# Minibinder variants against a pentapeptide repeat protein

The target is a pentapeptide repeat-containing protein from Candidatus Uhrbacteria.

Target sequence: MIIPTERLVSLRALCQMVIRLGGWRKVIEQYRATHKGPPDLSYLDVSESGMTQMGFDAYDDHVRLTLRCFDAADLRNAILDYAYIPEGSFKAANLDRAQCRQTNFSGSSFIQASLHKTDVREAIFLDVRFSGTEIAYLIR

Starting binder sequence: GMSLEEAIKELAKNVMEDRGMTFEGVELDPDSISTEGLEELKEIAEERGKERIAEIIEEEIERRRRQ

Folding the sequences together gives this model.
């Protein structure tokens, strides 16, 4: 996948904040406080190769788990199109109305996540976990 | 017969594959699905002509109403 250079620079900066703040929840909160539009995480690649490409040590457990941690994040209306988030944690995250077109969630957990009206056209749900009502709204 | 978990996964696979999405190896805990969520799943099953799946889901909804 070829991603725009501008996206890579922006995504690296966000990921640096994610490491500093301990996960996506606080980073998204700050993003919403300082930006007009929805959080733009399109093309985010937090696979080991994607992390390495952004200059992170993908084999440090703390780095890898933190960059994949979206627990309790307010991702309403967020743009995750073309993102690759293997083994991500979205426990109790709010993904209502998020755009997840062609997003790869392989190995991820959506336990207690909210997925009302989430756009998942062409998304990949390989080896994913659900624990609640989220599946009903996902397939609506 | 088919369990509630198997029924819900079969319905979801049916819907998602029709939409060109990948849905494989999914783990699902049906006990954590609210009665409202089961009502939505039953409606989806009925809309798709999946009568056996709809019946399995309705049985669980009725079981919860008796408690």
């Amino acid at each position: 996948m070829i991603i725009p250079t501008e996206r890579l620079v922006s995504l690296r900066a966000l990921c640096q904040m994610v490491i500093r703040l301990g996960g996506w929840r606080k980073v998204i909160e700050q993003y919403r406080a300082t930006h007009k539009g929805p959080p733009d995480l399109s093309y985010l690649d937090v696979s080991e190769s994607g992390m390495t490409q952004m200059g992170f040590d993908a084999y440090d457990d703390h780095v890898r788990l933190t960059l994949r941690c979206f627990d309790a994040a307010d991702l309403r209306n967020a743009i995750l199109d073309y993102a690759y988030i293997p083994e991500g944690s979205f426990k109790a995250a709010n993904l209502d109305r998020a755009q997840c077109r062609q997003t790869n969630f392989s190995g991820s957990s959506f336990i207690q996540a909210s997925l009302h009206k989430t756009d998942v056209r062409e998304a990949i749900f390989l080896d994913v976990r659900f624990s609640g009502t989220e599946i009903a709204y996902l397939i609506r | 017969g088919m369990s509630l978990e198997e029924a819900i996964k079969e319905l979801a696979k049916n819907v998602m594959e029709d939409r060109g999405m990948t849905f494989e190896g999914v783990e699902l805990d049906p006990d954590s699905i609210s009665t409202e969520g089961l009502e939505e799943l039953k409606e989806i099953a009925e809309e798709r002509g999946k009568e056996r799946i709809a019946e399995i889901i309705e049985e669980e909804i009725e079981r919860r109403r008796r408690q």

All structures and changes in binding reported here are predictions, and none has been measured.

## Helix 2 and the central loop

Carrying the edit Ile44 to Ala, the binder is predicted to bind like the starting design, which serves as the first reference. From binder helix 2, Ile44 rests against target Ile139 and Arg140, whereas Ala only grazes them. Binder Ala12 also loses touch with target Ile139. The bulk at position 44 appears dispensable here, and the reference stays as it is.

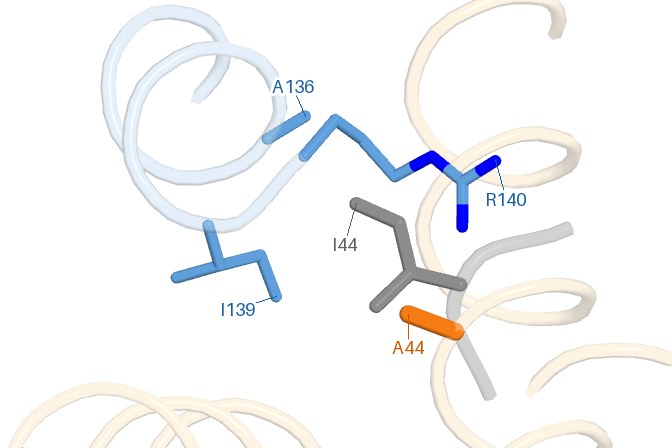
Binder Ile44 to Ala, with the old side chain in gray, the new one in orange, and target Ala136, Ile139 and Arg140 in blue. Dashes in these pictures mark polar contacts in a single prediction; the description keeps to bonds found in a majority of the models.

In the variant combining Glu24 to Ser, Val26 to Phe, Ile33 to Met and Glu43 to Pro, the binder's predicted hold on the target is weaker. The complex cannot be modelled reliably, so the new contacts are unknown. Pro removes the charge that pairs binder Glu43 with target Arg140 and may distort helix 2, but no edit can be blamed individually. None is kept.

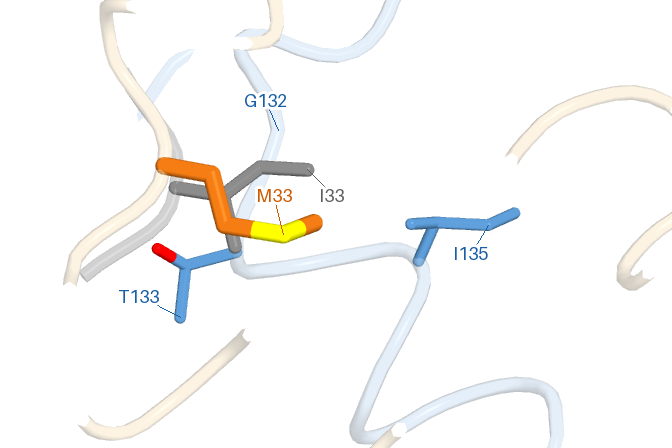
Binder Ile33 to Met, with target Gly132, Thr133 and Ile135.

It would seem that Gly25 to Asn with Ile33 to Gln leaves predicted affinity higher. Both lie in the central loop, which follows the binder's strand. Where Gly makes little contact, Asn25 hydrogen-bonds to target Asp127. Gln33 trades the Ile contact with target Gly132 for hydrogen bonds to the backbone of target Thr133 and Ile135. Amides plausibly suit these polar groups, although their separate contributions are unresolved. This variant becomes the reference.

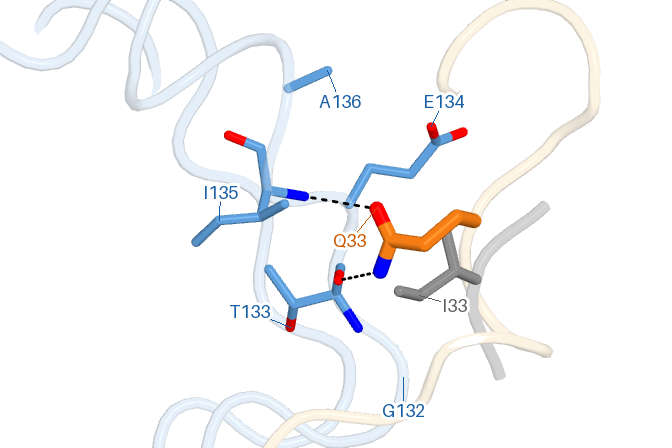
Binder Ile33 to Gln, with target Gly132 through Ala136.

For binding to the target, Leu28 to Ile is predicted to be inconsequential. In the binder's loop, Leu28 only brushes target Phe130, while Ile settles against both Phe130 and Ile135. The added nonpolar contact brings no evident benefit, and Leu is retained.

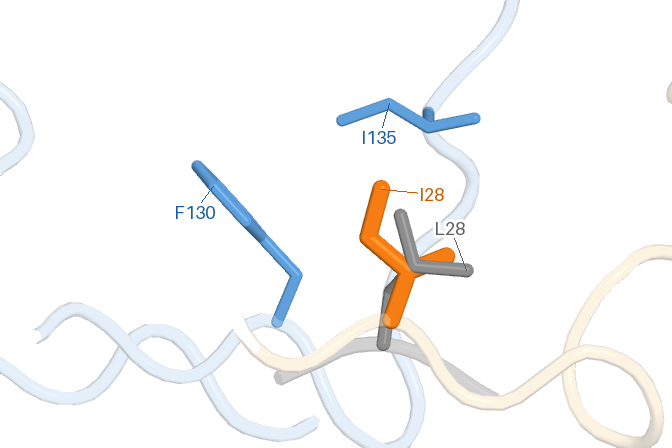
Binder Leu28 to Ile, with target Phe130 and Ile135.

## The target surface from Phe125 to Leu138

Against the reference, Phe23 to Trp likely wins on binding, and by a large predicted margin. Position 23 sits in the binder strand that pairs with the target's backbone. Phe scarcely reaches target Phe125 and Phe130, but Trp lies against both and against target Leu138. The larger indole probably fills a hydrophobic space that the phenyl ring leaves partly empty. Trp23 is carried forward.

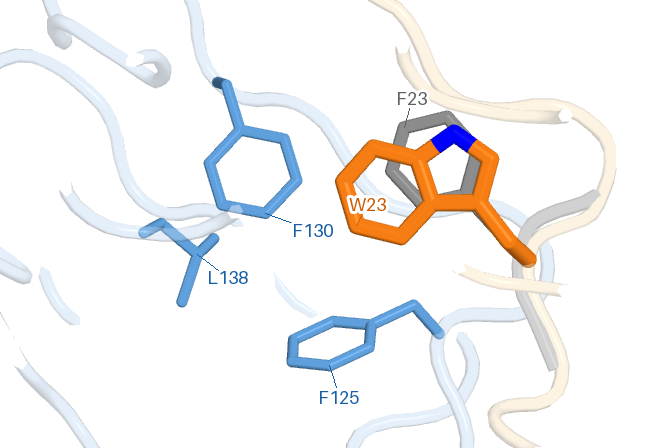
Binder Phe23 to Trp, with target Phe125, Phe130 and Leu138.

With this new reference as the baseline, Gln33 to Tyr plus Glu36 to Trp sharply lowers predicted affinity. Tyr33 gives up the hydrogen bonds to the backbone of target Thr133 and Ile135 and merely skims Glu134. In binder helix 2, Glu36 has a marginal contact with target Tyr137, and Trp finds no lasting partner. Neither ring seems to have a surface to settle on, and both edits are dropped.

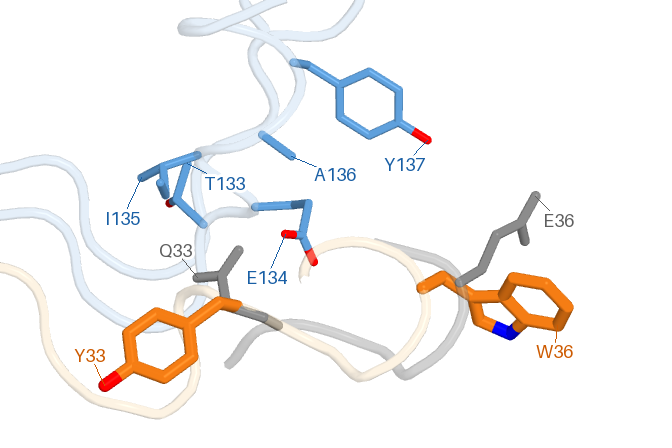
Binder Gln33 to Tyr and Glu36 to Trp, with target Thr133 through Tyr137.

Carrying Ile8 to His and Trp23 to Tyr, the binder is expected to bind far worse than the reference. Its placement on the target becomes uncertain. Tyr is smaller and more polar than Trp and may cover target Phe125, Phe130 and Leu138 less well, while His puts a polar ring in binder helix 1 near target Ile135. Either could be responsible, and neither is adopted.

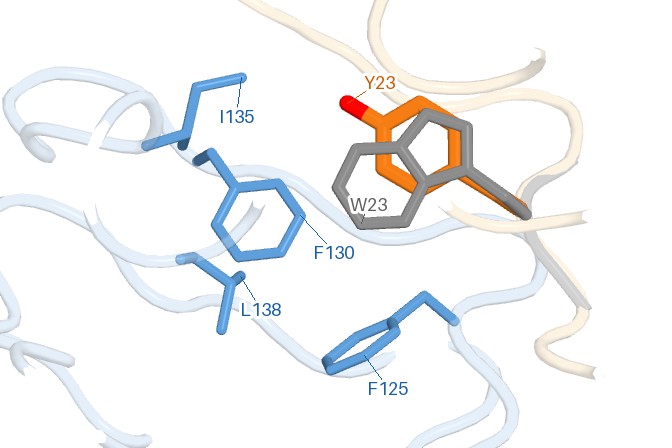
Binder Trp23 to Tyr, with target Phe125, Phe130, Ile135 and Leu138.

## The end of helix 1 and the central loop

In the Arg19 to Trp variant, the binder's modelled hold on the target is much weaker. At the end of binder helix 1, Arg19 hydrogen-bonds to the backbone of target Ile139, whereas Trp leans on Ile139 and Arg140. Target Leu138 meanwhile loses contact with binder Trp23 and gains it with binder Met16. The ring may fit poorly among its present neighbours, though the contacts do not account for so large a loss. The reference is unchanged.

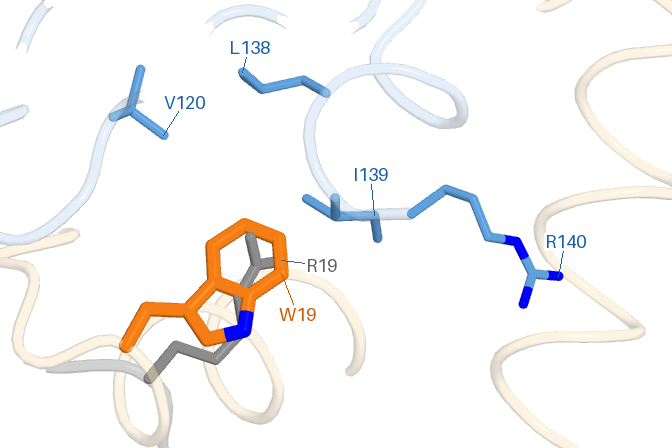
Binder Arg19 to Trp, with target Val120, Leu138, Ile139 and Arg140.

It would seem that Asn25 to Asp with Asp29 to Pro leaves computed affinity far lower. Asp25 loses the hydrogen bond to target Asp127 and probably repels that carboxylate. Pro29 sits more closely on target Ser131 than Asp does, but it lacks a backbone NH and may constrain the binder's loop. These effects cannot be separated, and the pair is discarded.

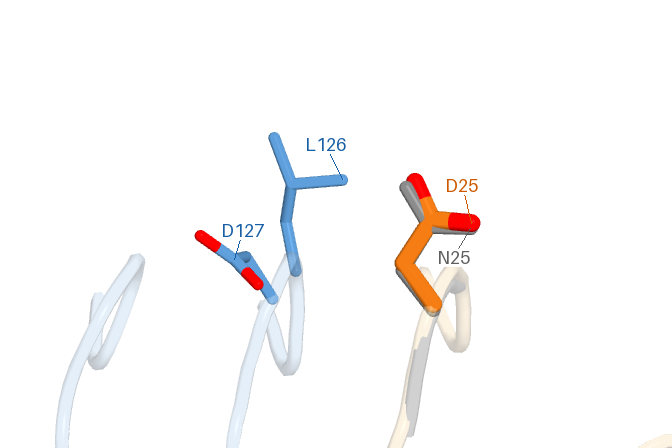
Binder Asn25 to Asp, with target Leu126 and Asp127.

For predicted binding, Gln33 to Leu makes little difference. Leu exchanges the hydrogen bonds to target Thr133 and Ile135 for packing against Glu134. Those bonds therefore appear replaceable, and their loss alone is unlikely to explain the earlier result with binder Tyr33 and Trp36. Gln33 stays.

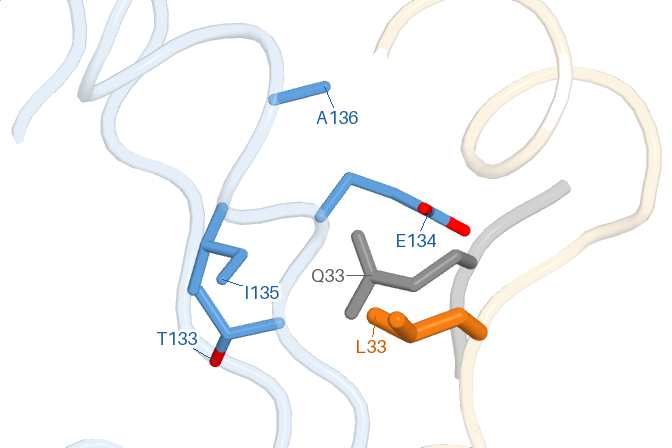
Binder Gln33 to Leu, with target Thr133 through Ala136.

Against the reference, Arg19 to Glu with Glu59 to Arg likely wins on predicted binding. Glu19 gives up the hydrogen bond to target Ile139 and forms no persistent contact, and position 59 in binder helix 3 has none before or after. Binder Met21 gains a contact with target Ala123, but the interface offers no clear explanation for the improvement. Both edits enter the reference.

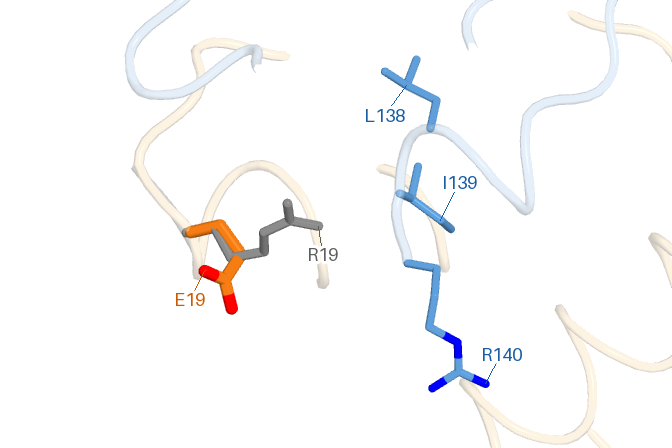
Binder Arg19 to Glu, with target Leu138, Ile139 and Arg140.

With that reference as the baseline, the combination of Asn14 to Asp, Met16 to Ala, Glu19 to Trp and Glu27 to Arg raises predicted affinity. Trp19 now nestles among target Val120, Arg121, Leu138, Ile139 and Arg140, and its backbone hydrogen-bonds to that of target Glu122. Ala16 relinquishes the Met contacts with target Phe125 and Ile139, and position 14 remains outside the interface. Arg27 preserves the backbone pairing with target Val128 and Phe130, despite bringing a like charge close to target Arg129.

Since Trp19 fares badly with Met16 present, shortening that side chain, one helical turn away, may make room for the ring. No variant tests this in isolation. All four edits are carried forward.

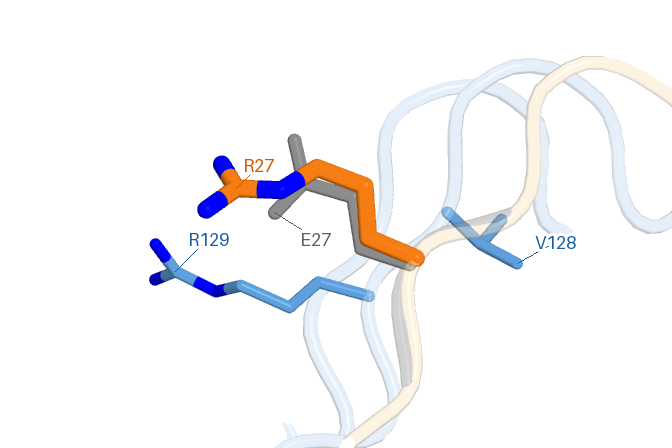
Binder Glu27 to Arg, with target Val128 and Arg129.

## The target's C-terminal helix and strand edge

Carrying Arg27 to Phe, Glu40 to Leu, Leu41 to His and Glu47 to Ala, the binder is predicted to bind far worse, and no dependable model of the complex emerges. In the reference, binder Glu40 and Glu47 form salt bridges with target Arg140, binder Leu41 lies against target Ala136 and Ile139, and binder Arg27 runs alongside target Arg129. Removing the acids while making a nonpolar contact polar is a plausible cause. The variant is set aside.

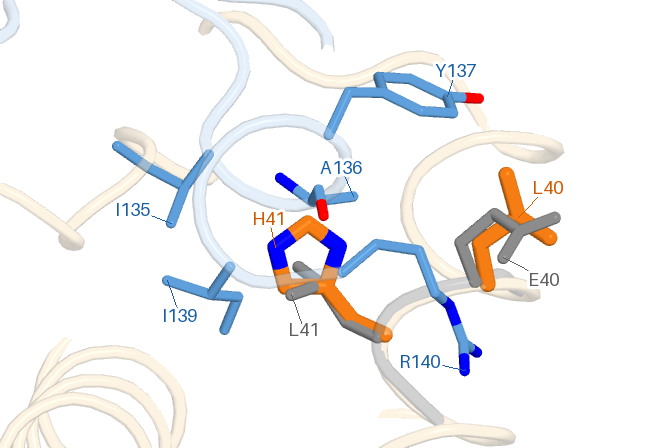
Binder Glu40 to Leu and Leu41 to His, laid onto the earlier design's pose, with target Ala136, Tyr137, Ile139 and Arg140.

In the variant with Leu11 to Lys and Asp29 to Leu, the binder's expected hold on the target is much weaker. The bound arrangement is again unresolved. Lys introduces a charge where binder Leu11 meets target Ile139, and Leu replaces a loop acid that makes only slight contact with target Phe130. A charge beside a hydrophobic patch or an altered loop could explain the loss. Neither edit is retained.

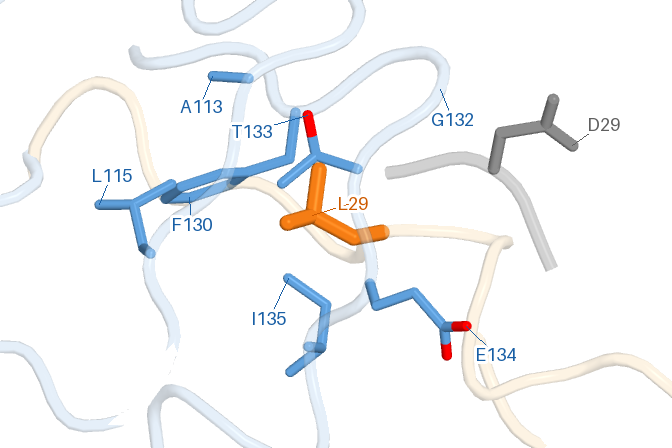
Binder Asp29 to Leu, laid onto the earlier design's pose, with target residues including Phe130 and Gly132 through Ile135.

It would seem that Ala12 to Phe with Thr22 to Ala leaves modelled affinity lower. Phe12 extends the helix 1 contact from target Ile139 to Ile135 and Leu138, but binder Ile8 parts from target Ile135 and binder Trp19 from target Arg140. Ala22 keeps the backbone pairing with target Ala123 and Phe125 and the contact with Ile124. Crowding by Phe, or the weaker strand preference of Ala, may outweigh the new contacts. The reference stands.

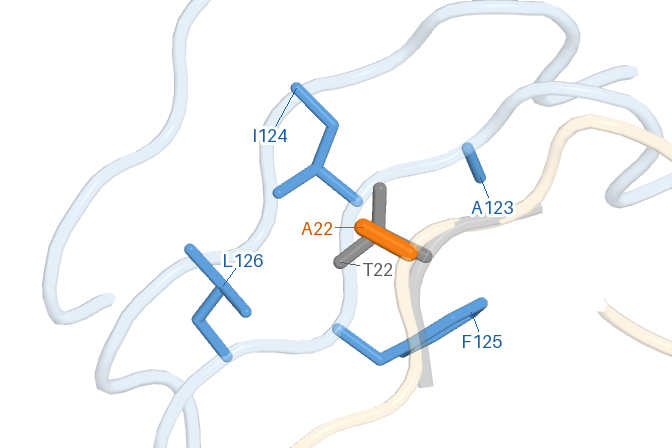
Binder Thr22 to Ala, with target Ala123 through Leu126.

For binding to the target, the set of Ile8 to Ala, Leu11 to Gln, Trp19 to Tyr and Ser34 to Asp is predicted to be very harmful. Without a trustworthy structure, only the old contacts offer clues. The helix 1 edits reduce the hydrophobic surface facing target Ile135 and Ile139, and Asp34 places an acid where Ser hydrogen-bonds to target Glu134. Any of these may contribute, and the set is rejected.

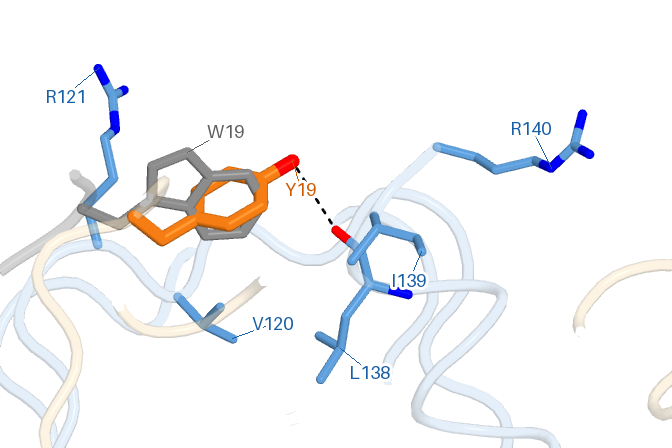
Binder Trp19 to Tyr, with target Val120, Arg121 and Leu138 through Arg140.

## Contacts near target Val120 and Gly132

Against the reference, Met21 to Ser with Gln33 to Asn likely loses on binding, by a wide predicted margin. Just before the binder's strand, Ser21 replaces the nonpolar contacts of Met with target Val120 and Phe125 by a hydrogen bond to the Val120 backbone. Asn33 still bonds to target Thr133 but no longer to Ile135. Because Leu is tolerated at position 33 in an earlier reference, the loss of Met21 is a reasonable, though unproven, suspect. Both edits are dropped.

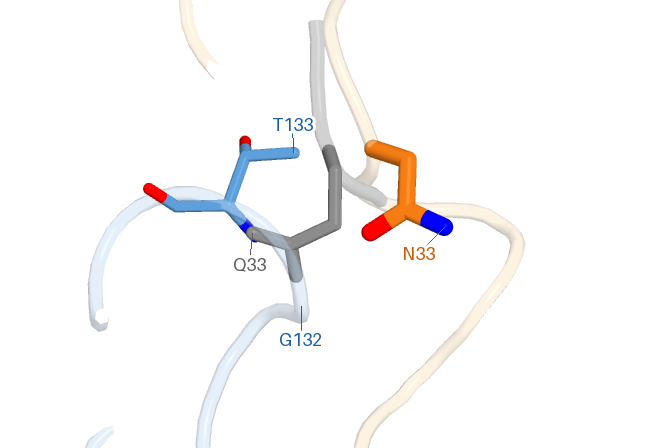
Binder Gln33 to Asn, with the old binder laid onto the new pose, beside target Gly132 and Thr133.

With the reference as the baseline, Ser32 to Trp lowers computed affinity. In the binder's loop, Ser32 both touches target Gly132 and hydrogen-bonds to its backbone. Trp keeps the contact but loses the bond, and its bulk gains no new partner. A small polar residue appears to suit this site better, and Ser remains.

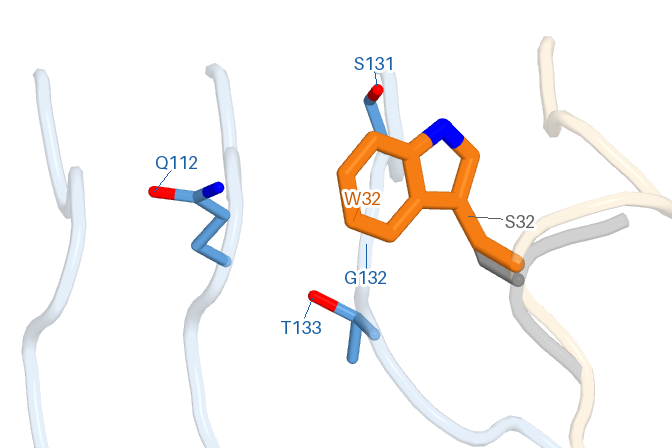
Binder Ser32 to Trp, with target Gln112, Ser131, Gly132 and Thr133.

Carrying Trp19 to Tyr and Gln33 to His, the binder is predicted to bind far worse than the reference. Tyr19 retains target Glu122 and Ile139 as partners and hydrogen-bonds to the Arg140 backbone, but no longer covers Val120, Arg121 or Leu138. His33 bonds to target Thr133 while losing Ile135, and binder Leu11 and Ala12 come away from target Ile139. Reduced hydrophobic burial is a plausible cause, although neither edit is tested alone. Neither is kept.

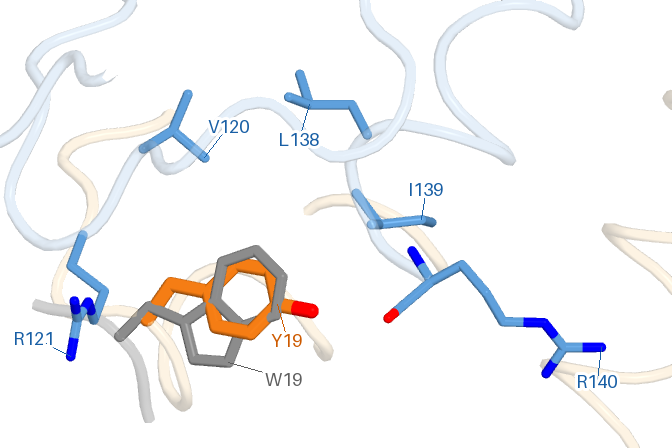
Binder Trp19 to Tyr, beside target Val120, Arg121, Leu138, Ile139 and Arg140.

## The whole interface

The best design overall is the variant that introduces Asp14, Ala16, Trp19 and Arg27, having inherited Trp23, Asn25, Gln33 and Arg59. It is predicted to bind far better than the starting design, and its interface is modelled with confidence.

Final binder sequence: GMSLEEAIKELAKDVAEDWGMTWENVRLDPDSQSTEGLEELKEIAEERGKERIAEIIEREIERRRRQ

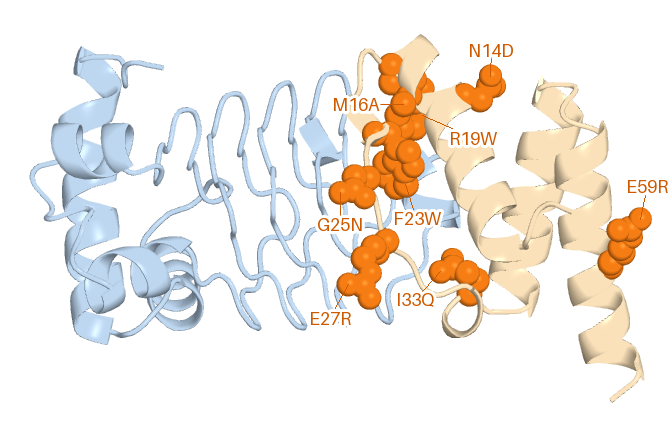
The final complex, with the target in pale blue, the binder in pale orange and side chains that differ from the start as orange spheres.

The predictions favor a binder that pairs its backbone, through positions 22, 24 and 27, with the target edge from Ala123 to Phe130, and covers the adjoining hydrophobic surface. Binder Trp23, against target Phe125 and Phe130, is the clearest single gain. Trp at binder position 19 spans target Val120 and the C-terminal helix, but is favored only alongside other edits, possibly because Ala16 leaves it room. Nonpolar side chains at binder positions 8, 11, 21 and 41 complete the cover, while bulk at 44 appears optional.

Around this core, the predictions favor a neutral amide at binder position 25 for target Asp127, Ser at 32 for target Gly132, and acids at 40, 43 and 47 for target Arg140. Of these, only Ser32 is supported by a single-edit comparison. Binder position 33 accepts Gln or, where tested, Leu.

The predictions disfavor Trp at binder position 32, and Trp19 introduced on its own beside Met16. With less certainty about the edit responsible, they also disfavor Tyr in place of either Trp, polar residues in the hydrophobic cover, acids facing target Asp127 or Glu134, and Pro at binder position 29 or 43.